Binder substitutions against a gamma-glutamylcyclotransferase family protein

The target is a gamma-glutamylcyclotransferase family protein from Gammaproteobacteria.

Target sequence: MCNKNRGVRSMTNPTMHQVFVYGTLKRGCYNHSWLQSAKGYPAIAKQIDLYAGPHYPFAIRGQGQAKGEVYEVNEAILKKLDDLEGHPHYYHRELTSVIVDSKAIEAWIYLNDKAYSYPRIANGDWQPS

Starting minibinder: QTAKEKFERVLENMKRELYRLLREGKLTPFSAGAVLKAAKKALEEELGDAYVDYVAELFEWAHTFMGIDLEAIHKAQQ

In silico complex, binder last:
Amino acid sequence: MCNKNRGVRSMTNPTMHQVFVYGTLKRGCYNHSWLQSAKGYPAIAKQIDLYAGPHYPFAIRGQGQAKGEVYEVNEAILKKLDDLEGHPHYYHRELTSVIVDSKAIEAWIYLNDKAYSYPRIANGDWQPS
Amino acid sequence: QTAKEKFERVLENMKRELYRLLREGKLTPFSAGAVLKAAKKALEEELGDAYVDYVAELFEWAHTFMGIDLEAIHKAQQ
């Protein structure tokens, strides 16, 4: 039984995505401008391990946490991020749970198994060199 | 041409286009994205089944160019 009392119950809402970034897309990092004017919030991705590539980090699923930021983006920006990250062949994105202001939300994260070739970032907080 | 030679040509074309946009002051996420998309497509067309063996290296270079090489070159000139 459909609930029609509130008029539009998100059946035709615009497609917006939450994207968790942990590397060069972060505020103050070189690729941040790919997020254009999107608003960002500090976030923690649970069960994500970060690894220190020579110039940028890699993430995989694991038992740690990743510190980063969440941005709300439209489909056009998400497609451009996919082009930057080489999705799905270089990084591939998956939905994962992230904490923003103590509240769990779903967000895309870009993962790459190349992480296994590099040292782990124990505190989960990648910073550019 | 070998697969490696074809890859190197695609990579060099992509580099040339990105540096041209940079020097002309036209490098944006949109224009960079278009160049990356065209390079990926050219790689798929040129290499067929071997495409997957080289796609990571193409994007590894693109990531390095977008983040560190430009900043390092700029800083070294100060």

All structures here are predictions, and every outcome is inferred from them rather than measured.

1. G33A, in binder helix 2, is predicted to stabilize the complex relative to the starting design. Glycine only grazes target W34, whereas alanine rests against both W34 and target K80, and binder P29 gains contact with target S33. The methyl group probably fills a small space beside the indole ring and may also steady the helix. This candidate becomes the running best.

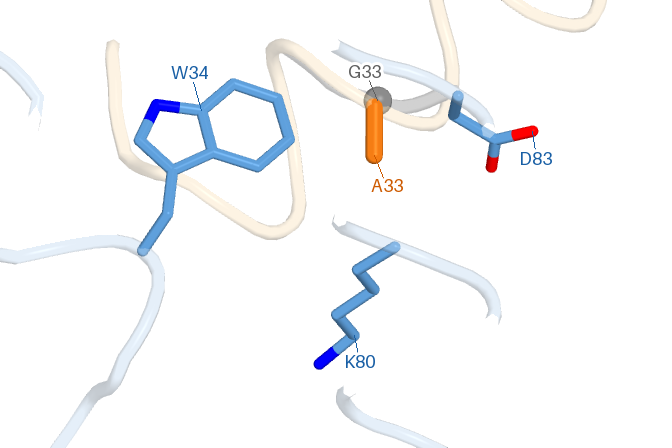
G33A beside target W34, K80 and D83, with the old side chain gray, the new one orange and target residues blue. These views use one predicted model apiece and draw its polar contacts as dashes; some don't hold up in repeat predictions, and the text doesn't count them.

2. F59Y, in binder helix 3, leaves predicted stability essentially unchanged. Tyrosine keeps the phenylalanine's contacts with target G86 and Y90, reaches target L84 and E85, and hydrogen-bonds to the backbone of target D83. The cost of stripping water from the hydroxyl may offset these additions. The running best keeps F59.

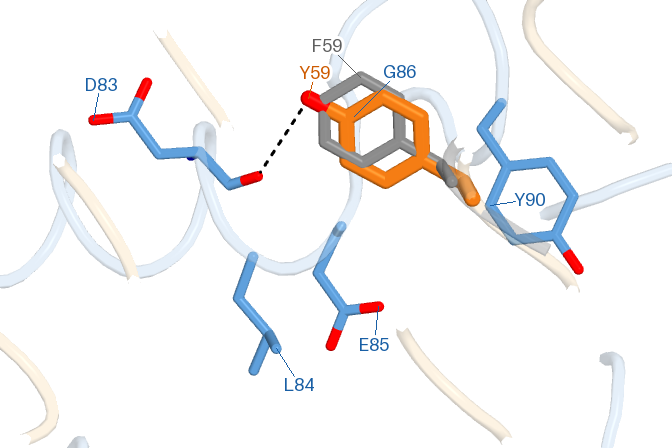
F59Y with target D83, L84, E85, G86 and Y90.

3. H63P+I68W, both in helix 3, is predicted to destabilize the complex greatly. In the running best, binder H63 sits among target Y56, E85, Y90 and Y91, hydrogen-bonding to E85 and the target L84 backbone, while binder I68 meets target H55. The candidate cannot be placed reliably. Proline cannot supply those hydrogen bonds, and tryptophan may be too bulky, but their effects are not separated.

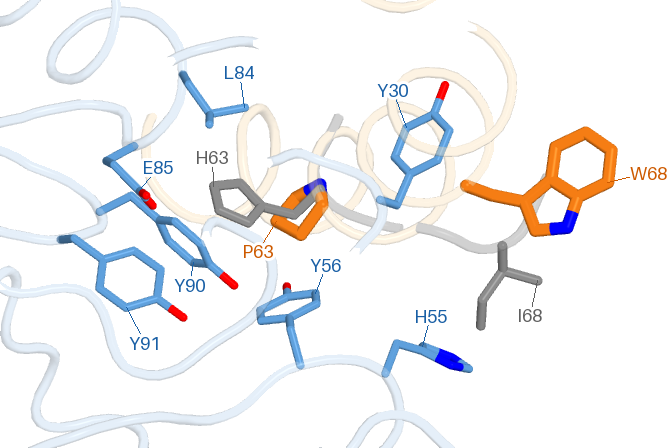
H63P+I68W laid onto the earlier pose, near target H55, Y56, L84, E85 and Y90.

4. With A33G+L70K, the prediction is a less stable complex. No dependable pose emerges. The reversion removes the methyl that meets target W34 and K80, already favored in candidate 1, and lysine brings a charge to the helix 3 site where leucine lies against target Y30. Whether lysine adds a penalty of its own is unresolved.

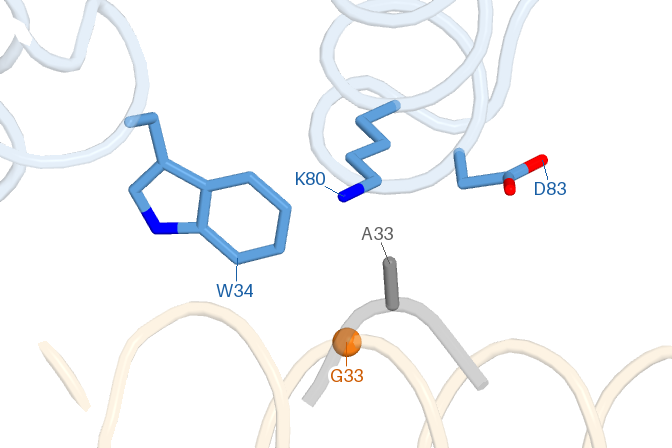
A33G with target W34, K80 and D83.

5. H63A is predicted to destabilize the complex severely. The binder's placement becomes uncertain, and here a single substitution is responsible. Since alanine suits a helix well, the likely cause is loss of the imidazole, which combines hydrogen bonding to target L84 and E85 with packing among the target's tyrosines.

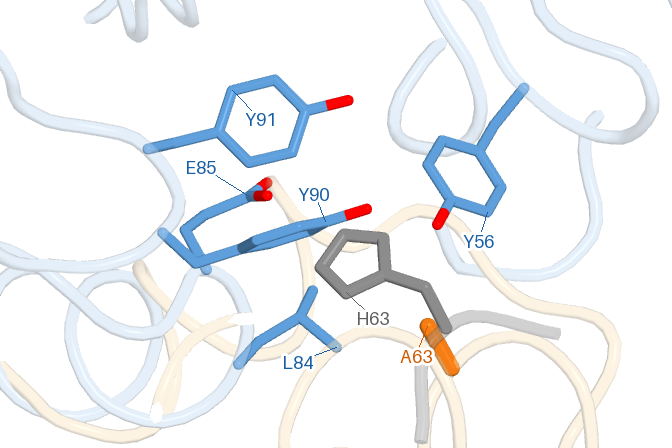
H63A overlaid on the earlier pose, with target Y56, L84, E85, Y90 and Y91.

6. For I68L+L70E, destabilization is predicted. Binder I68 and L70 originally touch target H55 and Y30, respectively, and the candidate's own contacts cannot be assigned with confidence. Leucine shifts the branch point of one side chain, while glutamate puts a charge in place of hydrocarbon beside an aromatic ring. Either could weaken the fit.

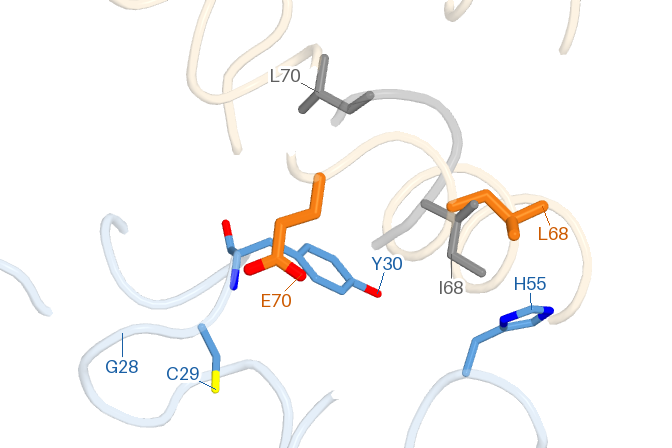
I68L+L70E with target G28, C29, Y30 and H55.

7. Y51Q+H63R brings a large predicted loss of stability. The model finds no trustworthy arrangement. Glutamine replaces a helix 3 tyrosine that both leans on and hydrogen-bonds to target H89. Arginine can donate hydrogen bonds, but is probably too long for the histidine's site by target L84 and E85. Both substitutions may contribute.

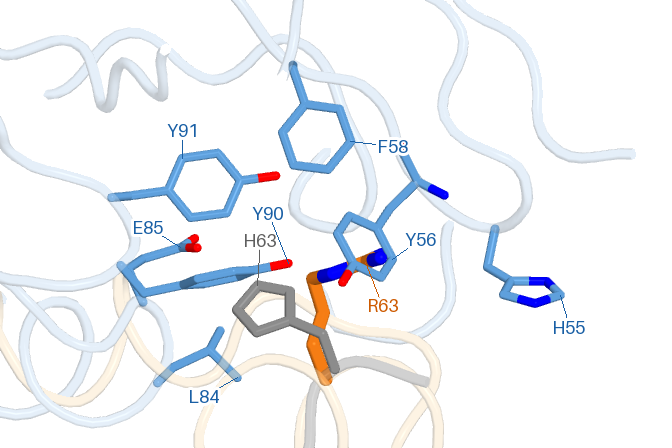
H63R laid onto the earlier pose, among target Y56, L84, E85 and Y90.

8. P29L+A32L, in helix 2, has no appreciable effect on predicted stability. Binder residue 29 keeps target W34 and trades target S33 for K80 and L84. Binder residues 32 and 33 move from W34 to L84, binder L36 also reaches L84, and binder F59 meets target E85. The helix appears to exchange one hydrophobic fit for a comparable one, and neither leucine is carried forward.

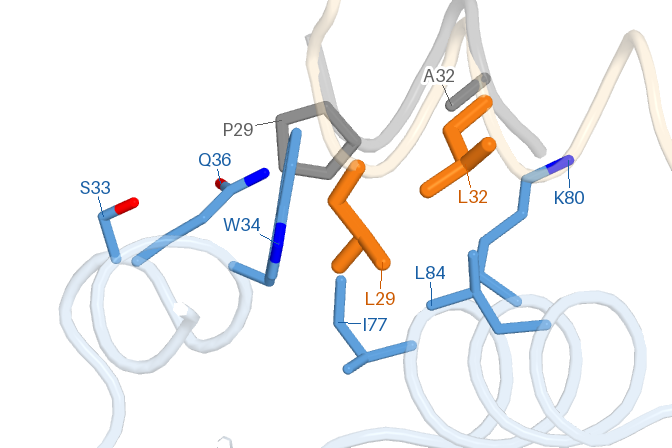
P29L+A32L near target S33, W34, K80 and L84.

9. F30W+K37D, also in helix 2, is predicted to destabilize the complex. Beforehand, binder F30 lies against target K80 and binder K37 brushes target D83; afterward, the pose is uncertain. Aspartate could repel D83, and the larger indole could be hard to accommodate, but the pair does not distinguish these explanations.

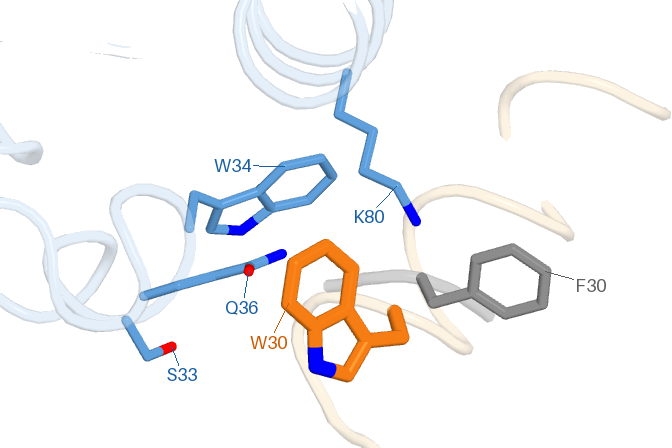
F30W with target S33, W34, Q36 and K80.

10. A56Y+H63Y, in helix 3, sharply lowers predicted stability. Both original residues contact target Y90, and the candidate has no well-defined placement. Two larger rings may crowd this region. Aromatic character at binder position 63 does not suffice in this pairing, although the tyrosine at binder position 56 could be harmful independently.

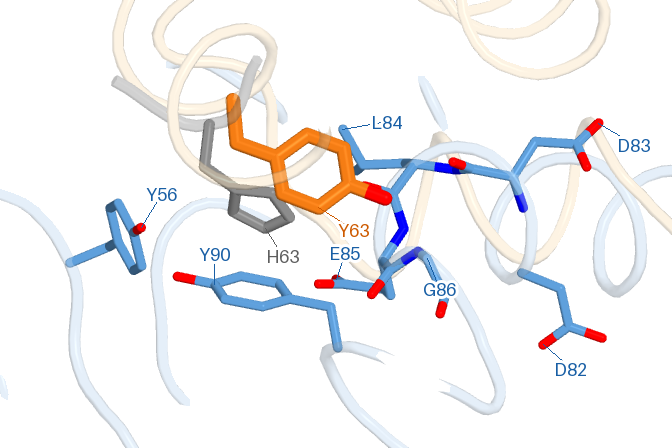
H63Y overlaid on the earlier pose, near target Y56, L84, E85 and Y90.

11. A56P+E60D is predicted to stabilize the complex greatly. Proline only skims target H89 and Y90, where alanine rested against Y90. Aspartate preserves the glutamate's contact with Y90 and salt bridge to target K114, and adds hydrogen bonds to target Y56 and Y90. Helix 2 adjusts too: binder F30 takes over target S33 and W34 as binder P29 and A32 lose their contacts there, and binder K37 forms a salt bridge with target D83. The shorter acid may position its carboxylate better, and proline may reshape helix 3, but neither can be credited alone. Both join G33A in the running best.

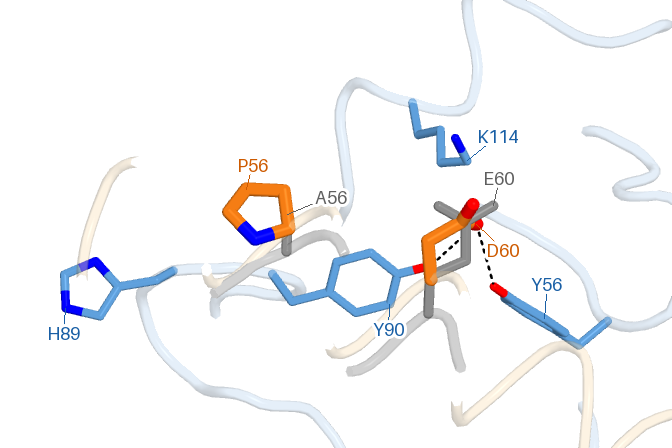
A56P+E60D with target Y56, H89, Y90 and K114.

12. D69N, in helix 3, yields a predicted gain in stability. Neither residue makes lasting contact with the target. Elsewhere, binder D60 settles against target K114 but loses its hydrogen bond to target Y56, and binder H63 gains packing with target L84. The contacts offer no direct explanation; removing a charge may act indirectly. The substitution is carried forward.

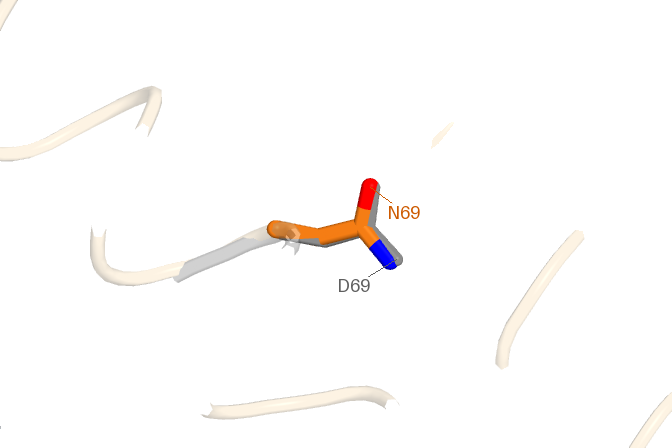
D69N, with no target residue near enough to be drawn.

13. Strong destabilization is predicted for V52I+V55P. Both helix 3 valines touch target H89; isoleucine maintains that contact, but proline does not. Binder F59 and H63 lose packing with target E85 and L84, respectively, although binder H74 gains target C29. A second proline immediately before binder P56 plausibly distorts the helix, though its effect is not isolated.

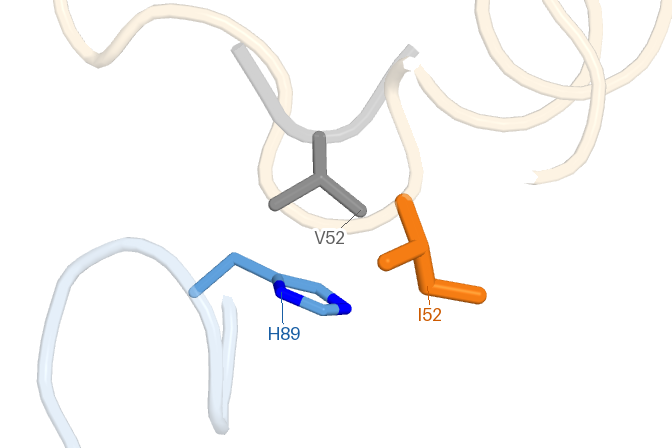
V52I beside target H89.

14. H63I is predicted to make the complex far less stable. Isoleucine still meets target Y56 and Y90, but loses both the packing against target L84 and the hydrogen bond to its backbone. Together with H63A, this suggests that nonpolar filling is insufficient and that the site favors a flat ring with a well-placed polar nitrogen.

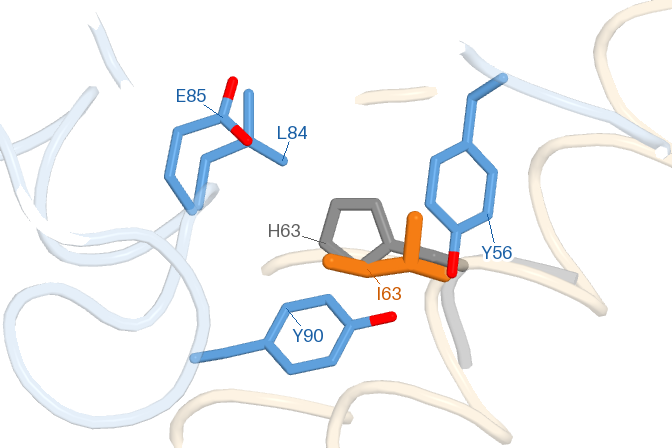
H63I with target Y56, L84, E85 and Y90.

15. M66I, in helix 3, lowers the predicted stability of the complex. Methionine lies against target Y30, which isoleucine scarcely reaches. The backbone hydrogen bond from binder G67 to Y30 disappears, as does packing between binder H63 and target L84. A long, flexible side chain seems to fit here better than a shorter, β-branched one.

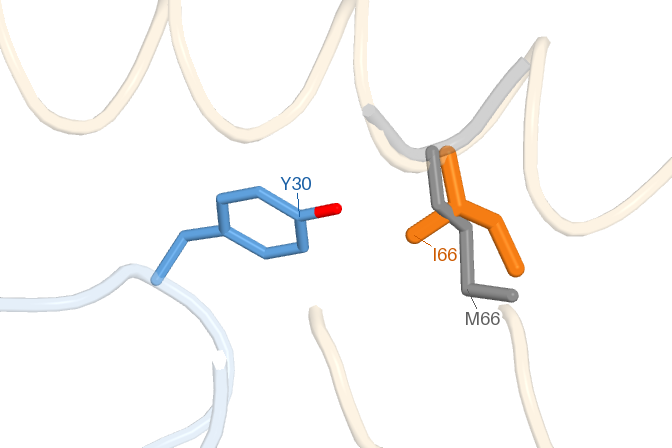
M66I beside target Y30.

16. G67I is predicted to destabilize the complex heavily. Glycine hydrogen-bonds through its backbone to target Y30; isoleucine instead contacts target Y30, H55, Y56 and W126. Binder P29, P56 and D60 make new contacts, but D60 loses packing with target K114, and binder H63 with target L84 and Y90. The added bulk probably wedges helix 3 out of position, at a cost the new contacts cannot repay.

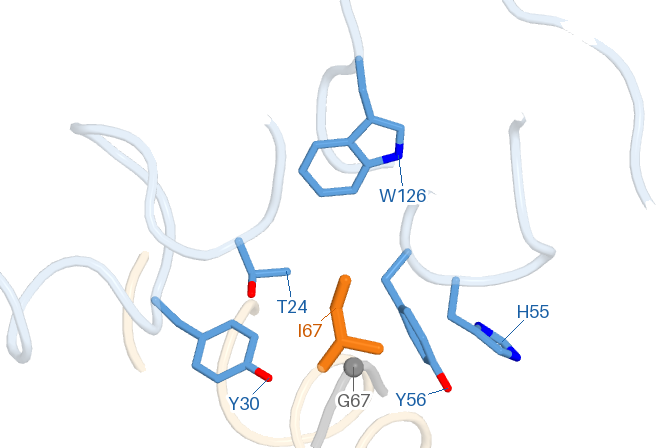
G67I with target T24, Y30, H55, Y56 and W126.

17. With L70F, predicted stability stays about level. Either side chain rests on target Y30. Binder P29 gains target N31 and W34, and binder P56 gains target Y90, while binder D60 and H63 lose packing with Y90, and D60 with target K114. These shifts may cancel, and the running best keeps L70.

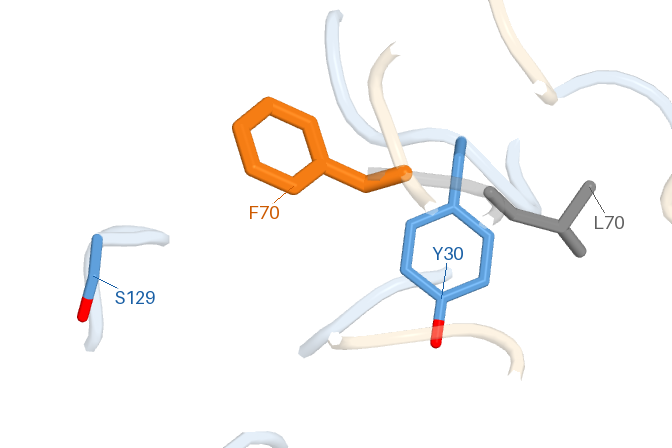
L70F with target Y30 and S129.

The best design overall is candidate 12, carrying G33A+A56P+E60D+D69N. Its interface is modelled with confidence, and its complex is predicted to be far more stable than the starting one.

Final sequence: QTAKEKFERVLENMKRELYRLLREGKLTPFSAAAVLKAAKKALEEELGDAYVDYVPELFDWAHTFMGINLEAIHKAQQ

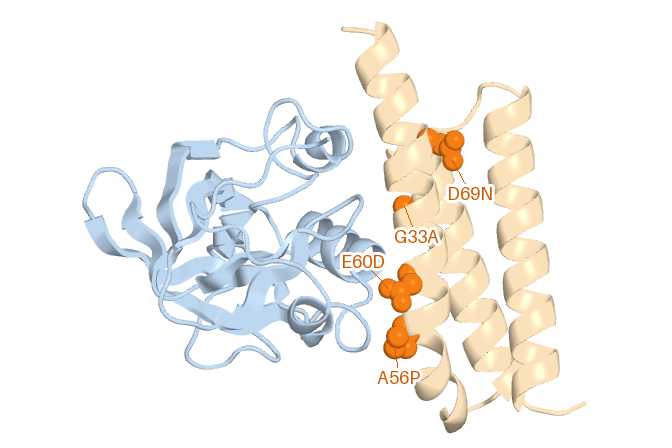
The final complex, with the target pale blue, the binder pale orange and side chains that differ from the start as orange spheres.

The predictions favor a binder whose helix 3 carries most of the interface, with histidine at position 63 lying against target Y56 and Y90 and hydrogen-bonding to the target L84 backbone. Nearby, they favor phenylalanine or tyrosine at binder position 59, and the binder pair P56 and D60, whose short acid links target Y90 and K114. Binder Y51, V52 and V55 supply aromatic and aliphatic surface for target H89.

Around target Y30, the preferred binder has a flexible methionine at 66, glycine at 67 and leucine or phenylalanine at 70, supported by E71 and H74. Binder I68 covers target H55, neutral asparagine is preferred to aspartate at binder position 69, and binder H74 and K75 hydrogen-bond to the backbones of target G28 and S129. On helix 2, binder F30 and the small methyl of A33 cover target W34, while binder K37 supplies a positive charge for target D83.

The predictions argue most directly against replacing binder H63, adding bulk at 67 or placing isoleucine at 66. Proline at binder position 55, an acid at 37 and a charge at 70 also appear unfavorable, though each is seen only alongside another substitution. Extra contacts do not in themselves improve predicted stability, especially when they disturb the seating of binder H63.